# Antibody replacements at the surface of an anti-sigma factor antagonist

The binder covers a patch of helices and neighbouring loops on a bacterial anti-sigma factor antagonist, where hydrophobic side chains lie among polar and charged ones. It is an antibody Fv, with a heavy and a light variable domain.

Target sequence: MKITIENGKETVINLSGQLDTLTSIDLEKEITPILQGEAQTVVLNGAELTYISSAGLRLLLTLQKGMKSKGGSFRLKNIQNEIMEILNITGFSHILTIE

Starting design: VH: EVQLVQSGAEVKKPGSSVKVSCKASGGTFSDSAFSWVRQAPGQGLEWMGVIRLGNGYINYAQKFQGRVTITADESTSTAYMELSSLRSEDTAVYYCARGLVSQIYIESWGQGTLVTVSS VL: NFMLTQPHSVSESPGKTVTISCTRSSGKISNRNVQWYQQRPGSAPTTVIYEDNNRLSGVPDRFSGSIDSSSNSASLTISGLKTEDEADYYCQSNDFSSREYVFGGGTKLTVL

All structures and binding changes here are computed by a model, not measured. Binder residues are marked heavy or light and numbered sequentially along each chain, not by an antibody scheme. Each trial modifies the working design, the best one so far.

## 1. Light Phe96→Tyr

The light Phe96→Tyr variant shows better predicted binding and becomes the working design. Either ring, in CDR-L3, rests against target Glu85, Ile86 and Ile89. The added hydroxyl may suit this partly polar helix face, although no new hydrogen bond appears. Elsewhere, heavy Asn55 gains contact with target Phe92.

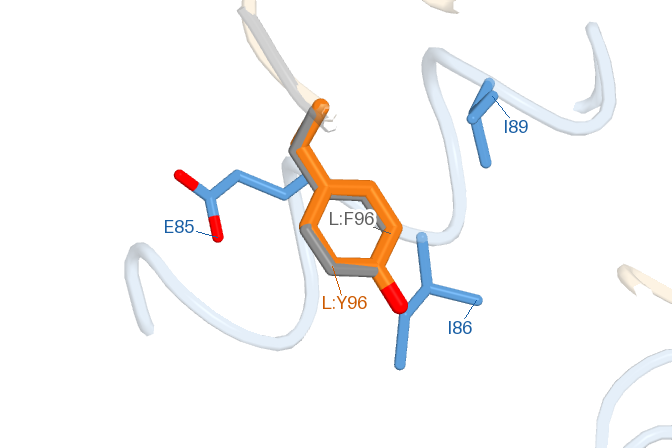
Light Phe96→Tyr, with the old side chain gray, the new one orange, and target Glu85, Ile86 and Ile89 blue. Only one of the repeated predictions is pictured each time, with dashes for its possible hydrogen bonds; the text goes by what most predictions agree on, which may be fewer bonds.

## 2. Light Ile29→Arg

The binder with light Ile29→Arg is predicted to outbind the working design, and the replacement is kept. In CDR-L1, isoleucine has no steady target contact, whereas arginine forms salt bridges with target Glu82 and Glu85. Charge complementarity is a plausible cause.

The heavy chain's contacts also shift. Heavy Ser102 leaves target Ser54 for Arg58, while heavy Gln103 and the backbone of heavy Ile104 engage that serine. Heavy Arg52 loses its hydrogen bond to the target Ile89 backbone.

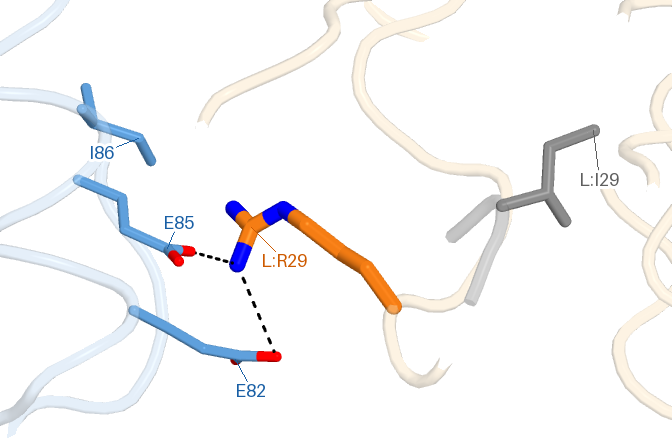
Light Ile29→Arg near target Glu82, Glu85 and Ile86, with the old binder laid onto the new pose.

## 3. Heavy Val101→Ile

Heavy Val101→Ile is likely neutral for binding the target, so valine stays. This CDR-H3 valine only grazes target Leu61, Thr90 and Phe92. The longer isoleucine settles against Leu61, and the heavy Ser102 backbone gains a hydrogen bond to target Ser54, but these additions bring no predicted advantage.

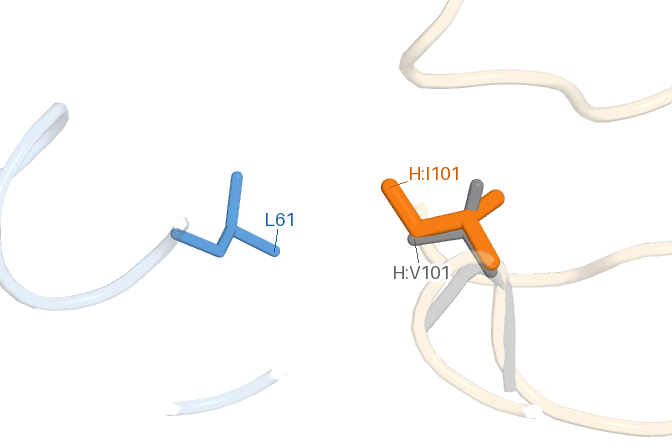
Heavy Val101→Ile beside target Leu61.

## 4. Heavy Asn55→Ile + heavy Tyr57→Phe + heavy Ser102→Tyr

Heavy Asn55→Ile + Tyr57→Phe + Ser102→Tyr is expected to give a better binder, and all three replacements are carried forward. In CDR-H2, heavy Ile55 gives up asparagine's hydrogen bond to the target Thr90 backbone but reaches Ile95 as well as Gly91 and Phe92. Heavy Phe57 keeps target Gly91 and His94 and adds Thr90, whose backbone now bonds with heavy Arg52.

In CDR-H3, heavy Tyr102 retains serine's contacts with target Leu57 and Arg58 and extends to Ser54 and Phe92. Fuller coverage of the hydrophobic surface around target Phe92 may explain the gain, though no single replacement can be credited.

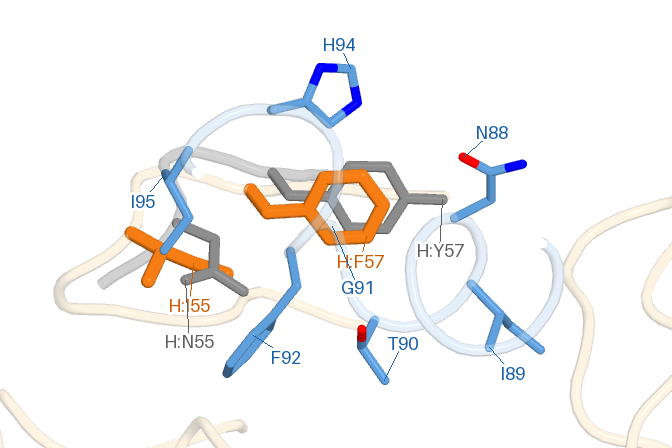
Heavy Asn55→Ile + Tyr57→Phe near target Thr90, Gly91, Phe92, His94 and Ile95.

## 5. Light Arg32→Leu

The light Arg32→Leu variant shows essentially unchanged predicted binding and is not adopted. The CDR-L1 arginine hydrogen-bonds to target Gln18 and lies against Tyr51; leucine holds neither. Light Asn31 picks up target Tyr51, perhaps compensating, while light Glu51 loses its packing against target Ser54.

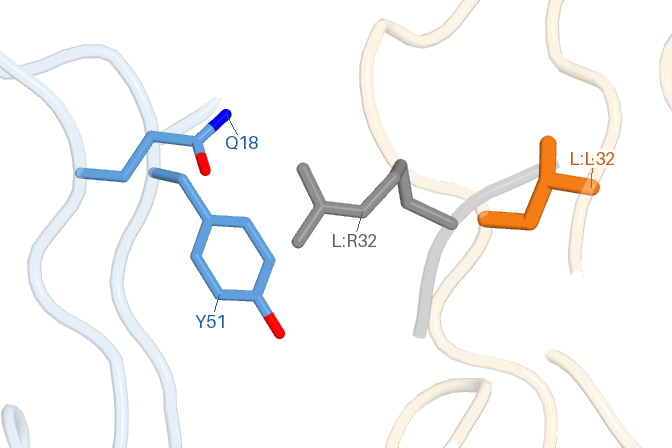
Light Arg32→Leu with target Gln18 and Tyr51.

## 6. Light Arg99→Lys

The binder with light Arg99→Lys is predicted to match the working design, which keeps arginine. Both CDR-L3 side chains lie along target Asn88 and Ile89. Lysine preserves the positive charge and long aliphatic stem, so the guanidinium group appears dispensable.

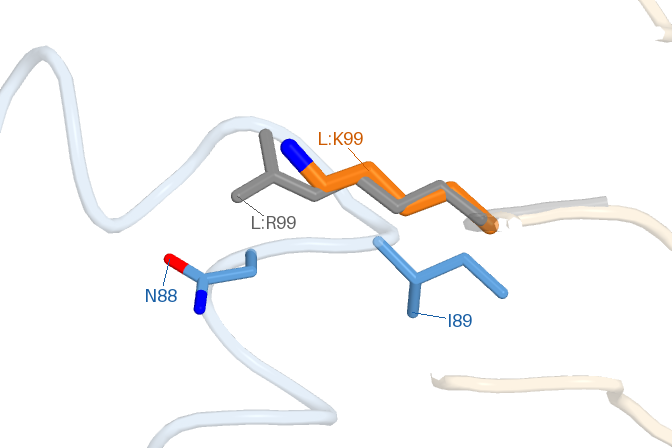
Light Arg99→Lys beside target Asn88 and Ile89.

## 7. Light Asn33→Asp

Light Asn33→Asp is expected to be neutral for binding and is set aside. The CDR-L1 asparagine only brushes target Tyr51, and aspartate makes no lasting contact, so the new charge seems to lack a partner. Light Glu51 again loses its packing against target Ser54.

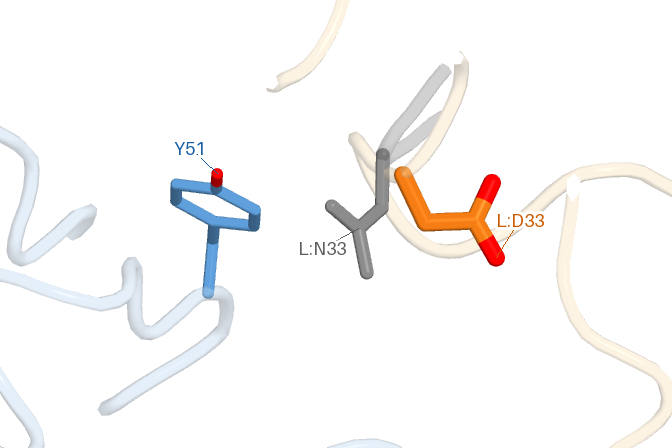
Light Asn33→Asp near target Tyr51.

## 8. Light Arg99→Ile

With light Arg99→Ile, the binder is likely on par with the working design, which is unchanged. The branched, uncharged isoleucine meets target Asn88 and Ile89 just as arginine does, suggesting that this contact needs no positive charge.

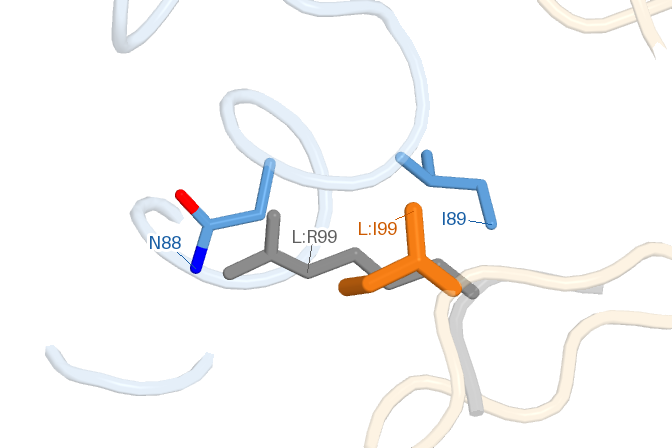
Light Arg99→Ile beside target Asn88 and Ile89.

## 9. Light Asp95→Ser

The light Asp95→Ser variant shows about the same modelled binding, and aspartate stays. Either residue at this CDR-L3 position only skims target Ile89, which may be why removing the negative charge matters little.

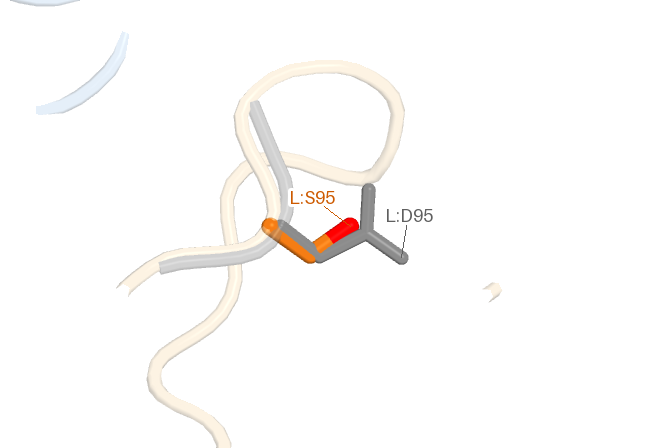
Light Asp95→Ser, with no target residue close enough to be drawn.

## 10. Heavy Arg52→His + heavy Phe57→Gln + light Arg32→Met

The binder with heavy Arg52→His + heavy Phe57→Gln + light Arg32→Met is predicted to underperform the working design and is dropped. Heavy His52 still touches target Thr90 but lacks arginine's hydrogen bond to its backbone. Heavy Gln57 exchanges aromatic packing against target His94 for a hydrogen bond, and light Met32 lets go of target Gln18 and Tyr51.

Target Ser54 also loses its hydrogen bond with heavy Ile104 and its packing with heavy Tyr105 and light Glu51. New hydrogen bonds, from heavy Asn59 to the target Ile89 backbone and from light Ser30 to target Glu82, apparently do not compensate. This trial cannot apportion the loss among the replacements.

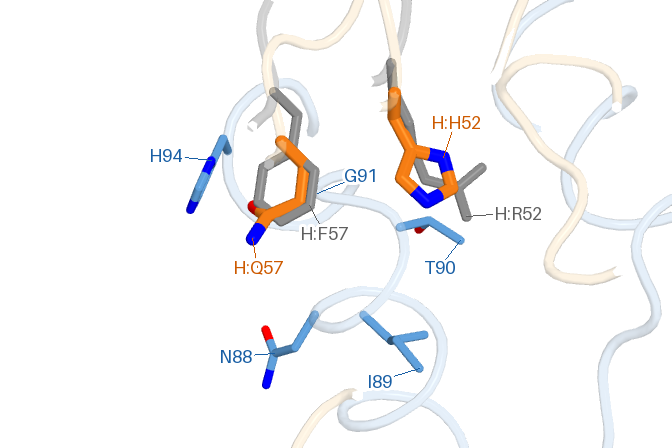
Heavy Arg52→His + Phe57→Gln near target Ile89, Thr90, Gly91 and His94.

## 11. Heavy Gln103→Asn

Heavy Gln103→Asn is predicted to be neutral for binding, so glutamine remains. Shortening this CDR-H3 amide by a methylene reduces its packing against target Ser54 to a faint touch, and heavy Tyr102 also loses that serine. These particular contacts seem to contribute little.

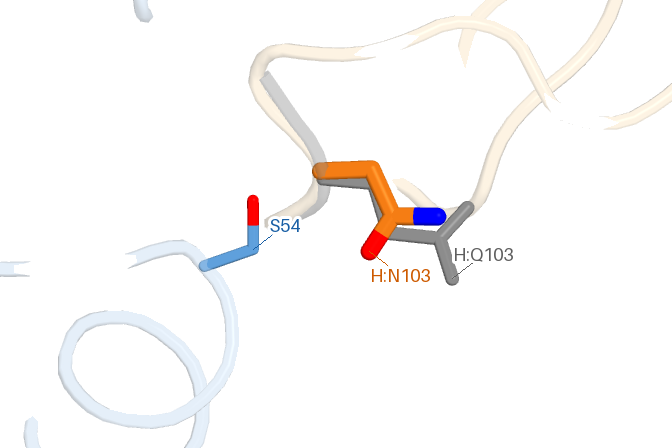
Heavy Gln103→Asn beside target Ser54.

## 12. Light Glu51→His

Light Glu51→His is expected to make a poorer binder and is not kept. The CDR-L2 glutamate sits against target Ser53 and Ser54, hydrogen-bonding to both the backbone and side chain of Ser54. Histidine preserves these contacts and even adds a bond to target Tyr51, so the local contacts do not explain the result.

The cost may lie farther away, where heavy Arg52 loses its bond to the target Thr90 backbone and light Tyr101 leaves target Ile89. A carboxylate may also accept hydrogen bonds here better than an imidazole.

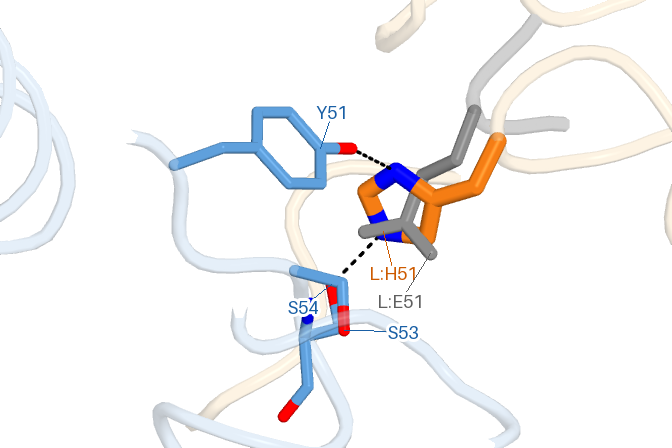
Light Glu51→His with target Tyr51, Ser53 and Ser54.

## 13. Heavy Arg52→His

The heavy Arg52→His variant shows poorer predicted binding, so arginine stays. This time the CDR-H2 histidine keeps both the packing against target Thr90 and the bond to its backbone. However, heavy Tyr105 loses target Ser54, and light Arg99 loses target Ile89.

The shorter, stiffer side chain may fit only at the expense of other loops. Since it is unfavorable alone, it plausibly contributes to the outcome of trial 10.

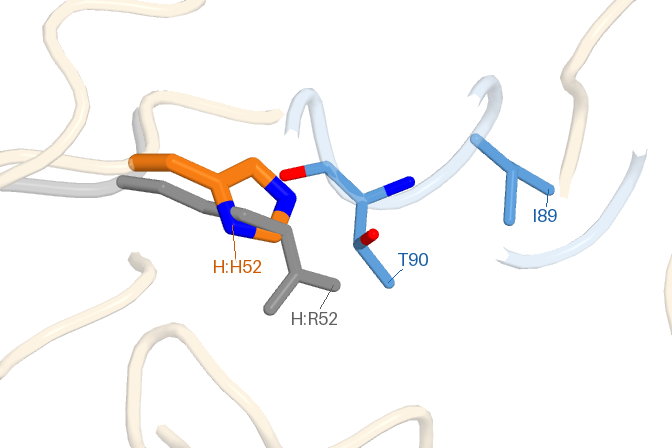
Heavy Arg52→His beside target Ile89 and Thr90.

## 14. Heavy Ile55→Trp + heavy Phe57→Gln + light Tyr96→His

The binder with heavy Ile55→Trp + heavy Phe57→Gln + light Tyr96→His is predicted to fall behind the working design and is discarded. Heavy Trp55 keeps isoleucine's contacts and adds target Thr90, including a hydrogen bond to its backbone. Heavy Gln57 loses target Thr90 and His94, retaining only Gly91, and light His96 loses target Ile86.

Heavy Arg52 also loses its bond to target Thr90, and light Tyr101 its contact with target Ile89. Reduced hydrophobic packing or crowding by tryptophan could be responsible, but the effects cannot be separated.

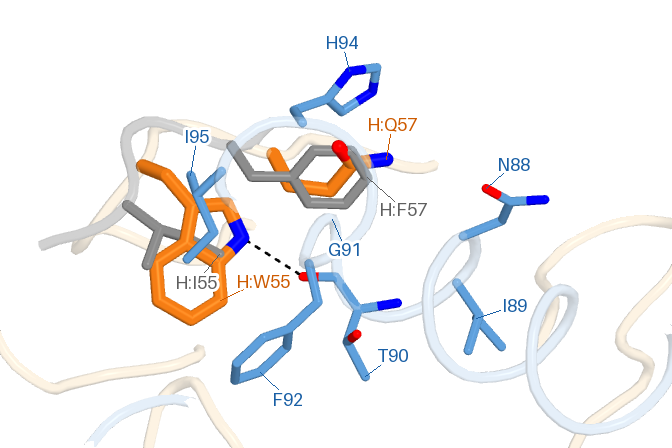
Heavy Ile55→Trp + Phe57→Gln near target Thr90, Gly91, Phe92, His94 and Ile95.

## 15. Light Arg99→Leu

Light Arg99→Leu is likely neutral for binding and is not adopted. Leucine covers target Asn88 and Ile89 as arginine, lysine and isoleucine do, so an aliphatic stretch seems sufficient. Light Arg32 loses its hydrogen bond to target Gln18 without evident cost, consistent with trial 5.

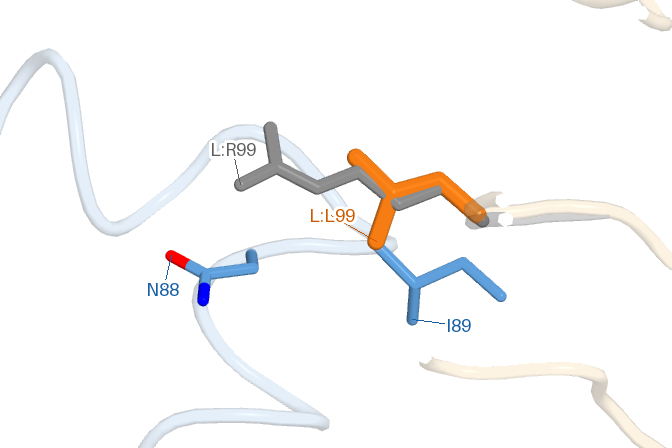
Light Arg99→Leu beside target Asn88 and Ile89.

## The resulting design

The best design carries light Phe96→Tyr + Ile29→Arg and heavy Asn55→Ile + Tyr57→Phe + Ser102→Tyr. Its predicted binding is far better than that of the starting design, and its interface is modelled with confidence.

Final design: VH: EVQLVQSGAEVKKPGSSVKVSCKASGGTFSDSAFSWVRQAPGQGLEWMGVIRLGIGFINYAQKFQGRVTITADESTSTAYMELSSLRSEDTAVYYCARGLVYQIYIESWGQGTLVTVSS VL: NFMLTQPHSVSESPGKTVTISCTRSSGKRSNRNVQWYQQRPGSAPTTVIYEDNNRLSGVPDRFSGSIDSSSNSASLTISGLKTEDEADYYCQSNDYSSREYVFGGGTKLTVL

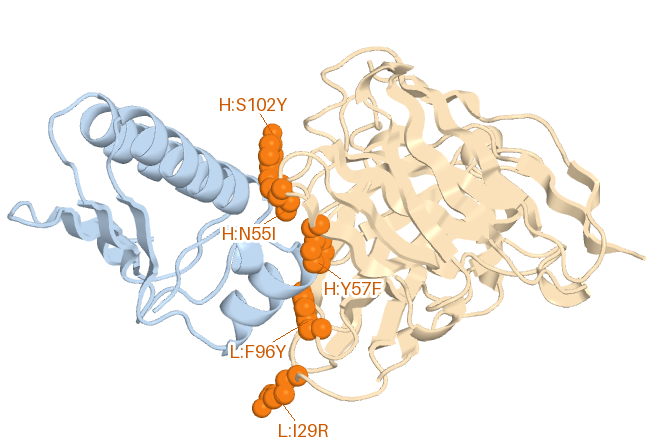
The whole final complex, with the target pale blue, the binder pale orange, and side chains that differ from the start as orange spheres.

## What the predictions favor

The predictions favor hydrophobic and aromatic coverage of the target from Glu85 to Ile95. Tyrosine at light 96 lies over target Glu85, Ile86 and Ile89. Isoleucine at heavy 55, phenylalanine at heavy 57 and tyrosine at heavy 102 are favored as a group, covering the surface around target Gly91 and Phe92 and reaching across to Leu57 and Arg58.

Among polar contacts, they favor arginine at heavy 52 against the target Thr90 backbone and glutamate at light 51 against target Ser54. Arginine at light 29 is also favored, although in the final model it is light Lys28 that forms the salt bridge to target Glu85. Positive charge in this part of CDR-L1 may therefore matter more than one particular pairing.

Light 99 tolerates both basic and aliphatic side chains, and the single replacements at light 32, 33 and 95 and heavy 101 and 103 make little predicted difference. The predictions argue against histidine at heavy 52 or light 51, even when local hydrogen bonds survive. Glutamine at heavy 57, tryptophan at heavy 55, histidine at light 96 and methionine at light 32 appear only in unfavorable combinations, so the case for avoiding each is less certain.